# Fitting a helical minibinder to a TIGR02217 family protein

A surface rich in alanine, glycine, proline and threonine gives a binder little to hold. Its side chains are short, and much of its hydrogen-bonding capacity lies in the backbone. A partner has to cover enough of it to exclude water without burying polar groups that then go unpaired. This is the problem posed by a patch of loops and strands on a bacterial TIGR02217 family protein.

The target sequence, which may be one domain of the full protein, is: MQAFHEVTFPLDVALGASGGPERRTDVVLLGSGREERNARWAHSRRRYDAGYGVKSLAGLQAVVAFFEERRGRLHGFRFRDRLDHASSQPGAAPSPADQPIGTGDGETSGFALAKTYGLGPGAYVRPIAKPVAGTVRVAVAGVETAAFTLDATTGLVTLAAPPPDGAAVTAGFLFDVPVRFDTDRLDVNLTSFAAGEIPSIPLVEIRV

The starting design is a 77-residue minibinder: QNIKYSKPVVKELLKIWAKAYEVFKESGGKISEEEYNKLVDEDLEAIKEGLSEEQLEEQREMAKKIYKALKERQKNQ

A model of the two together, with the target as the first chain:
């Protein structure tokens, strides 16, 4: 039973979490003395620890309950990354012009949400599979439209009519990271917590 | 499933959908599905000469999906 649970990790705890993107690169030293570097992963994964976000015994109990409901590592869930959960600049509300998600060809109506990091040929296009329902805005050729449906469990936008050839399709949104607990054991020590120790609550991004 | 629309038809469809959305918003989401679909059908009828029967049916089915999506957005506010 490996179902993904469409529920969000306690937001107040997530706000205090630490973490960020991880990549994997193989580095091999050649006989010439030069090195070769090869990427193992096409997409980065995020890793977090939510321990710093636990501010109270009630918060700790909420995390333990959430852990048990997910059966430890078994079920994935939504996590709001304080530092990277919007299509827009920090502090700005999502705009329908924020992120390119495709170009019309007069035939295609389905567009997957994505966030682009950087400019030019080196840009990284991140698939966004867990948009926050109710936050998605879309524009075709700079004109905002509400004539779409969203599958919030996959990030697929389906427009009512296929955009014309050459028309830019853009979107604004908030999103969650699909994660799991990266442990089957939460070590809860009430005495240590009361003394100010920070619990370890490791999370890792999963591919859904 | 690759139903193709011409550029002029897409422009007209975007106008129809924008109008329907404004009506939904002005009603506070209280417009019924029947009334919403009727509004869209009347506007589609006005441009039906530029649509095949298959295209017209696709747009009618999309209206049902969009209405449900708009109601769901309203619940999440």
């Amino acid at each position: 039973m490996q179902a993904f649970h469409e529920v969000t990790f306690p937001l107040d705890v997530a706000l205090g979490a630490s973490g960020g993107p991880e990549r994997r690169t193989d580095v091999v030293l050649l006989g010439s003395g030069r090195e070769e570097r090869n990427a193992r992963w096409a997409h980065s994964r995020r890793r977090y620890d939510a321990g710093y976000g636990v501010k109270s015994l009630a918060g700790l109990q909420a995390v333990v309950a959430f852990f048990e409901e997910r059966r430890g590592r078994l079920h994935g869930f939504r996590f709001r990354d304080r530092l990277d959960h919007a299509s827009s600049q920090p502090g700005a509300a999502p705009s329908p012009a924020d992120q390119p998600i495709g170009t019309g060809d007069g035939e295609t109506s389905g567009f997957a949400l994505a966030k682009t990091y950087g400019l030019g040929p080196g840009a990284y296009v991140r698939p966004i599979a867990k948009p926050v329902a109710g936050t998605v805005r879309v524009a075709v050729a700079g004109v905002e439209t509400a004539a779409f449906t969203l599958d919030a469990t996959t990030g697929l936008v389906t427009l009512a009519a296929p955009p014309p050839d050459g028309a830019a399709v853009t979107a604004g949104f908030l999103f969650d990271v699909p994660v799991r607990f990266d442990t089957d054991r939460l070590d809860v020590n009430l005495t240590s917590f009361a003394a100010g120790e920070i619990p370890s609550i490791p999370l890792v991004e999963i591919r859904v | 499933q690759n139903i193709k629309y011409s550029k002029p038809v897409v422009k007209e469809l975007l106008k129809i959908w924008a109008k329907a959305y404004e009506v939904f918003k002005e009603s506070g989401g209280k417009i019924s599905e029947e009334e919403y679909n009727k509004l869209v059908d009347e506007d589609l009828e006005a441009i039906k000469e530029g649509l095949s029967e298959e295209q017209l049916e696709e747009q009618r089915e999309m209206a049902k999906k969009i209405y449900k999506a708009l109601k769901e957005r309203q619940k999440n506010q």

All structures and binding outcomes described here are computed, not measured. Each variant carries one mutation and is compared with the parent, meaning the best design up to that point. Every target residue mentioned has a number above 100, and all lower numbers belong to the binder.

## Helix 1 and its surroundings

W17T replaces a helix 1 tryptophan that lies against the target's A147 and A160. With W17T introduced, the predicted affinity of the binder for the target falls, and the tryptophan stays. The variant cannot be placed on the target with confidence. A broad indole ring can cover two alanines at once, whereas threonine probably reaches too little of either. Its branched side chain is also less comfortable in a helix.

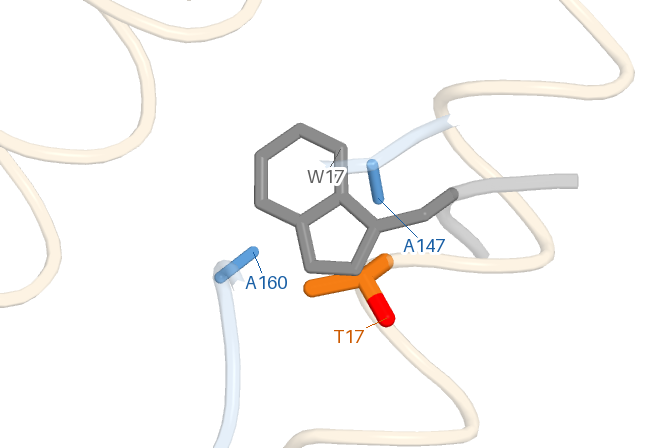
W17T beside the target's A147 and A160, with the old side chain in gray, the new one in orange and target residues in blue. The close-ups each come from a single predicted structure, whose polar contacts are dashed; the discussion ignores those that don't recur across predictions.

One turn along the helix, Y21R changes a tyrosine that rests on the target's A146. The predicted outcome of Y21R for engagement of the target is a loss, so Y21 remains. Again no reliable binding arrangement emerges. Arginine might seem a good match for the target's nearby E144, but a flexible, charged chain is probably a poorer cover for a methyl group than a rigid ring.

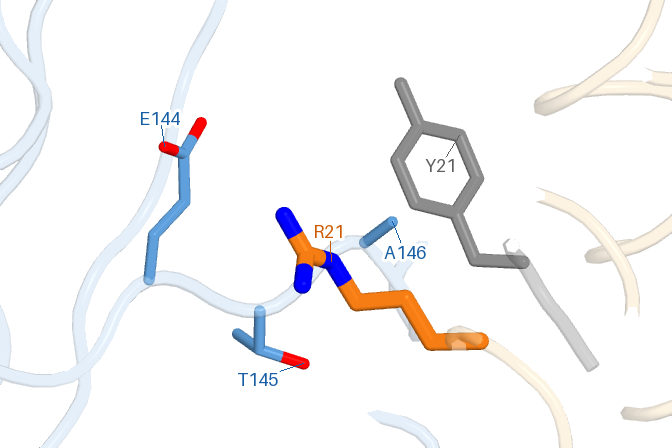
Y21R near the target's E144, T145 and A146.

V10I adds one carbon to a helix 1 valine that touches the target's P162. In the V10I variant, the binder's modelled hold on the target is stronger, and this design becomes the parent. I10 keeps P162 and also reaches G106 and P164. Proline rings offer nonpolar surface and glycine allows a close approach, so the added carbon appears to fill spare room among these loop residues.

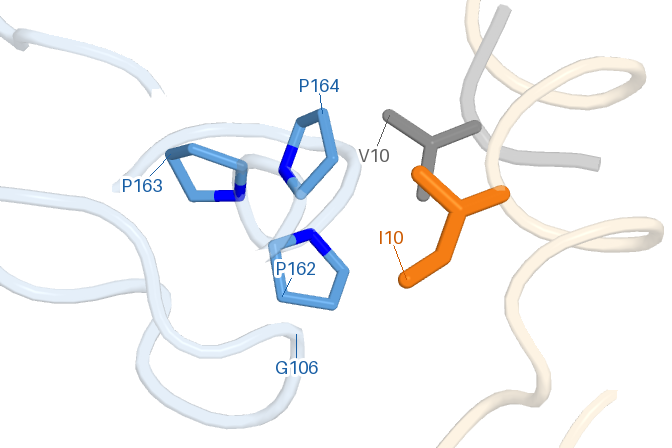
V10I with the target's G106, P162, P163 and P164.

I3A trims an isoleucine in the N-terminal loop that only grazes the target's E107. With I3A introduced, predicted affinity rises, and the mutation joins V10I in the parent. A3 has the same marginal contact with E107, so the contacts do not explain the gain. Removing a hydrophobic side chain with little to do may simply suit the loop.

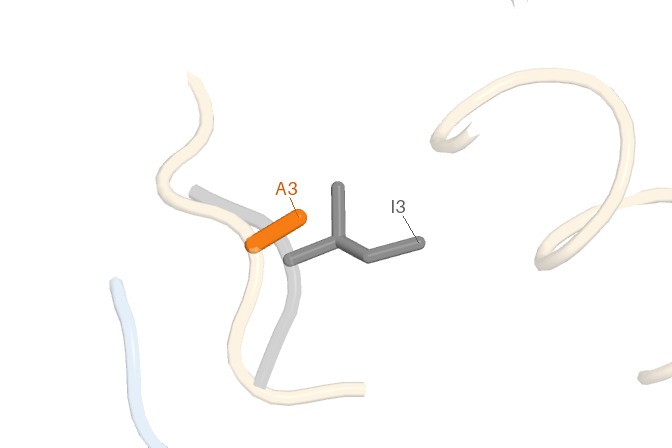
I3A, with no target residue close enough to be drawn.

F24W enlarges a helix 1 phenylalanine that has no consistent contact with the target. The computed outcome for engagement is a loss, and F24 is retained. W24 does not settle against the target either, but helix 3 is affected: I66 loses the target's A160, and R73 loses its hydrogen bond to the F148 backbone. The larger ring may disturb how the binder's helices sit together, which would let a residue outside the interface alter it.

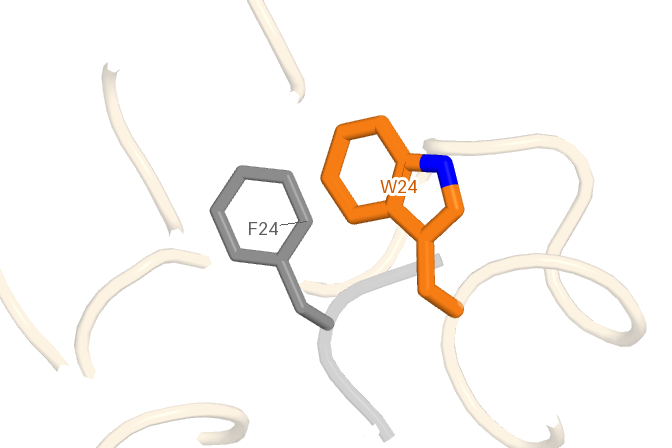
F24W, with no target residue within drawing range.

## Where helices 1 and 3 meet the target

R73K changes a helix 3 arginine that leans on the target's F148 and hydrogen bonds to the backbone of both A146 and F148. In this variant, the binder's predicted hold is much weaker, and the parent keeps R73. The lysine lies instead against G134 and bonds to the V136 backbone, while I66 again loses A160. The charge is the same, so geometry is the likely difference. Arginine's flat guanidinium group can bridge separate backbone carbonyls more readily than lysine's single amino group.

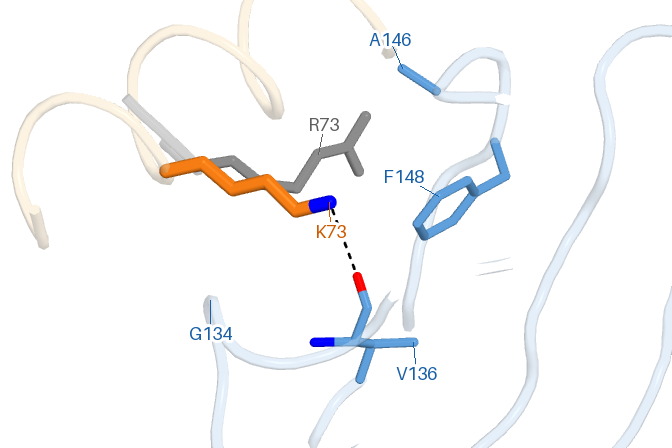
R73K among the target's G134, V136, A146 and F148.

L13N puts an amide in place of a helix 1 leucine that contacts the target's A161. With L13N introduced, computed affinity falls sharply, and the mutation is dropped. The prediction no longer settles on a trustworthy complex. Leucine probably supplies a well-fitted nonpolar surface here, while asparagine is shorter, needs hydrogen-bond partners and is less favorable in a helix.

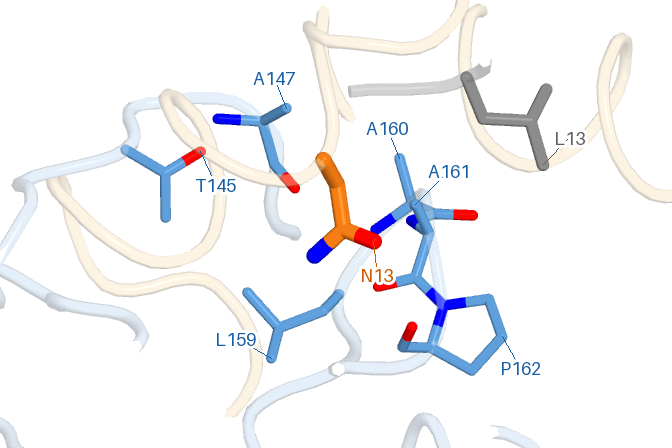
L13N laid onto the parent's pose, near the target's A147, A160, A161 and P162.

M62L exchanges one hydrophobic residue for another in helix 3, where the methionine meets the target's A160. The predicted outcome for engagement is a large loss, so M62 stays. No dependable docking is found for the variant. Methionine is slender and flexible, and leucine's fork may not fit the same space. Hydrophobicity alone does not seem to be enough at this position.

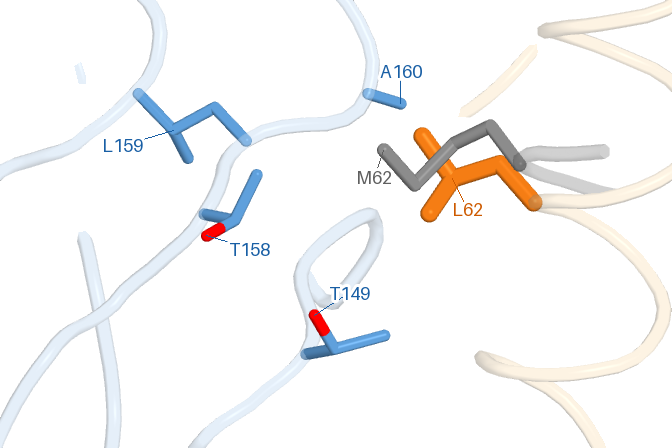
M62L next to the target's T149, T158, L159 and A160.

## The N-terminal loop beside E107

Q1W places a large aromatic residue at the binder's first position, where glutamine brushes the target's E107, S109 and T158. In the Q1W variant, the modelled hold is weaker, and Q1 is kept. W1 makes no lasting contact with the target. It probably leaves a hydrophobic ring exposed at a mobile chain end, although the contacts say little about the cause.

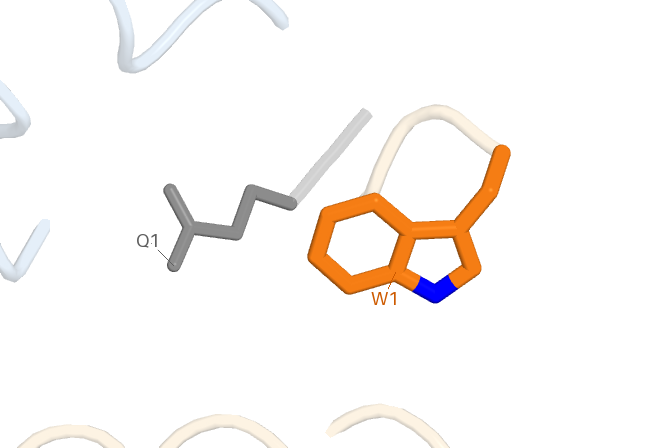
Q1W with the parent binder laid onto the variant's pose and no target residue near enough to be drawn.

K4A shortens a loop lysine that lies along the target's E107. The two form a salt bridge in the starting design, though in the present parent they simply touch. With K4A introduced, predicted affinity falls, and the lysine remains. A4 still touches E107, so the loss may reflect the removal of a positive charge near the glutamate, which can attract it even without a fixed salt bridge.

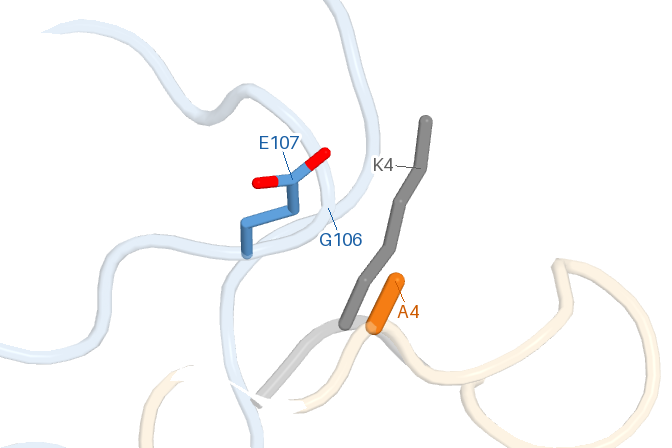
K4A beside the target's G106 and E107.

## Helix contacts around A147 and P162

I66K alters a helix 3 isoleucine that sits against the target's A147, F148 and A160. The computed outcome for engagement is a large loss, and the parent is unchanged. The model cannot position this variant reliably. Lysine would bring a long, charged side chain into a close, mostly nonpolar contact, where it probably finds neither water nor a counter-charge.

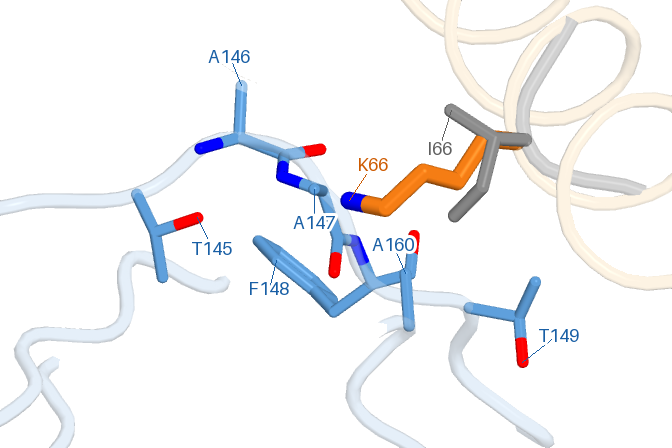
I66K laid onto the parent's pose, with target residues including A146, A147, F148 and A160.

I66S replaces the same isoleucine, with its contacts to A147, F148 and A160, by serine. In the I66S variant, the binder's predicted hold is much stronger, and it becomes the parent, carrying I3A and V10I along. The binder shifts on the target, and S66 now sits against A146. In helix 1, L14 gains the target's V140, and Y21 leaves A146 to contact and hydrogen bond with E144. R73 gives up its bonds to the A146 and F148 backbone.

A plausible reading is that isoleucine props the binder in one position, and a small, uncharged side chain lets it settle into a better one. The benefit would then be spread across the interface, with no need for serine itself to add much.

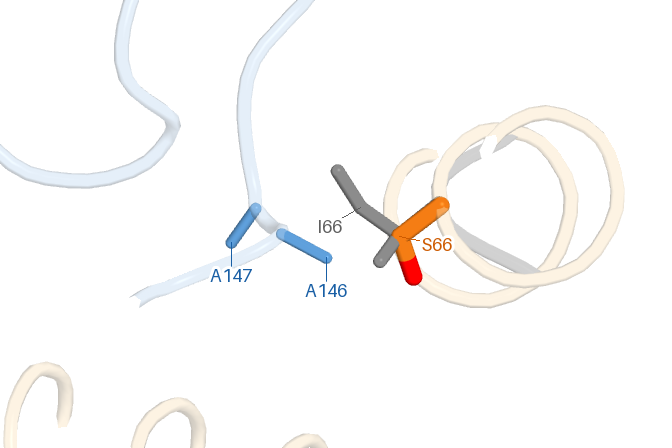
I66S near the target's A146 and A147, with the previous binder laid onto the new pose.

I10M revisits the helix 1 isoleucine that touches the target's G106, P162 and P164. With I10M introduced, predicted affinity falls steeply, so I10 is retained. M10 keeps G106 and P162 but misses P164, and the binder's L70 loses its contact with A146. Since valine also lacks the P164 contact, this spot seems to favor isoleucine's particular combination of reach and compact branching.

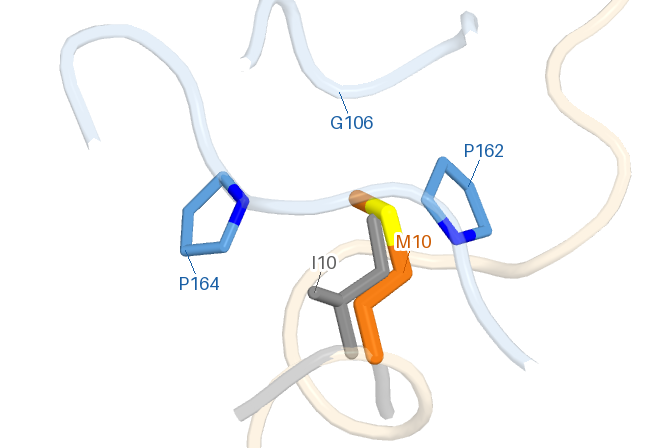
I10M with the target's G106, P162 and P164.

## The chain ends and the central patch

N2Y changes an N-terminal asparagine that makes no persistent contact with the target. The predicted outcome for engagement is a large loss, and N2 stays. No well-defined complex is obtained, and the parent's contacts offer no explanation. A bulky ring might crowd the target loop around G106 or change the shape of the binder's own loop.

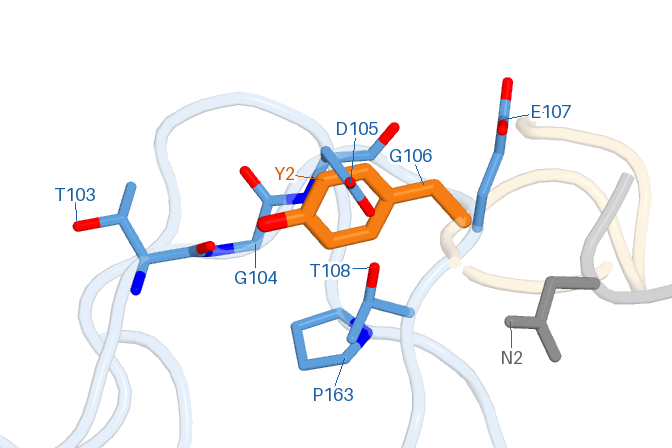
N2Y laid onto the parent's pose, beside the target's T103 to T108 and P163.

S66E puts glutamate in place of the helix 3 serine that touches the target's A146. In this variant, the computed hold is much weaker, and serine is kept. As with lysine at this position, the binder's placement becomes uncertain. Both charges fare badly and isoleucine is outdone by serine, which suggests a confined spot that is especially unsuited to long, charged side chains.

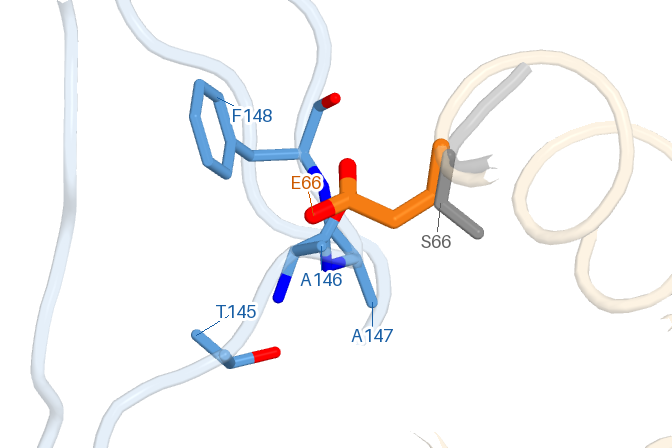
S66E laid onto the parent's pose, near the target's T145, A146, A147 and F148.

L13Y substitutes an aromatic ring for the helix 1 leucine against the target's A161. With L13Y introduced, modelled affinity drops sharply, and L13 remains. The variant has no convincing bound arrangement. Tyrosine is probably too bulky where asparagine is too small and polar, so the position appears to need both leucine's size and its nonpolar character.

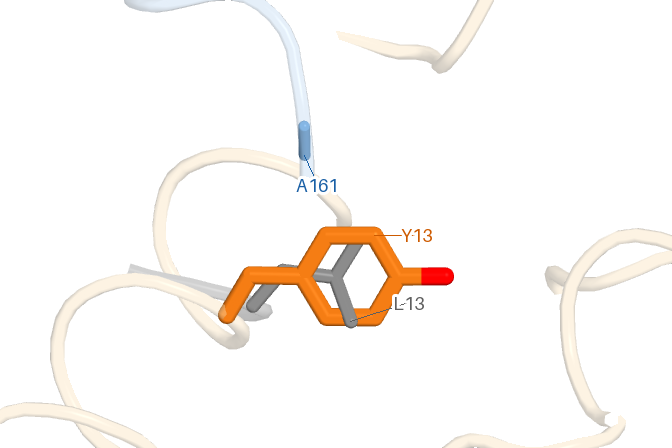
L13Y beside the target's A161.

N76Q lengthens an asparagine at the end of helix 3 that only skims the target's A133 and G134. The predicted outcome for engagement is essentially no change, and the mutation is not carried forward. Q76 does rest against G134 and hydrogen bond to the A133 backbone. At the exposed rim, such a bond probably replaces one to water and restrains a flexible side chain, leaving little net benefit.

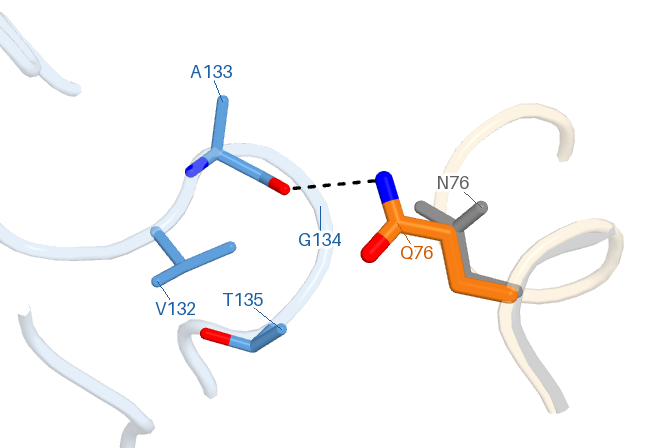
N76Q near the target's V132, A133, G134 and T135.

## The resulting design

The best design overall combines I3A, V10I and I66S. It is predicted to bind far better than the starting design, and its interface is modelled with confidence.

Its sequence is: QNAKYSKPVIKELLKIWAKAYEVFKESGGKISEEEYNKLVDEDLEAIKEGLSEEQLEEQREMAKKSYKALKERQKNQ

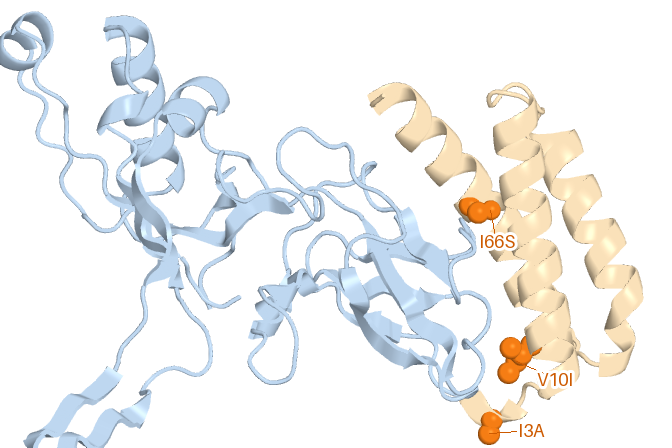
The whole final complex, with the target in pale blue, the binder in pale orange and the side chains that differ from the start as orange spheres.

## What the target wants from a binder

The predictions favor closely fitted nonpolar side chains over the target's alanines and prolines. On helix 1, that means isoleucine at 10 against G106, P162 and P164, leucine at 13 against A161, and tryptophan at 17 across A147 and A160. Y5 and L14 extend this cover to P162, V140 and P164, although neither is varied. On helix 3, flexible M62 spans A147, F148, T149 and A160, while position 66 does best with a small, uncharged serine beside A146, which L70 also touches.

Polar contacts complete the modelled interface. Q59 hydrogen bonds to the A160 backbone, and the target's E144 takes a hydrogen bond from Y21 and a salt bridge from R73. That arginine also lies against G134 and close to the like charge of R137. The preferences for tyrosine at 21, arginine at 73 and lysine at 4 all come from before the binder shifts, so they are less certain in the final pose. In the N-terminal loop, alanine is preferred to isoleucine at 3.

The predictions argue against long, charged residues at 66, a much smaller residue at 17, a polar or bulky one at 13, and added aromatic bulk at 1, 2 or 24. They also warn against treating similar residues as interchangeable, since I10M, M62L and R73K each bring a large predicted loss. On this target, shape appears to matter as much as chemical class.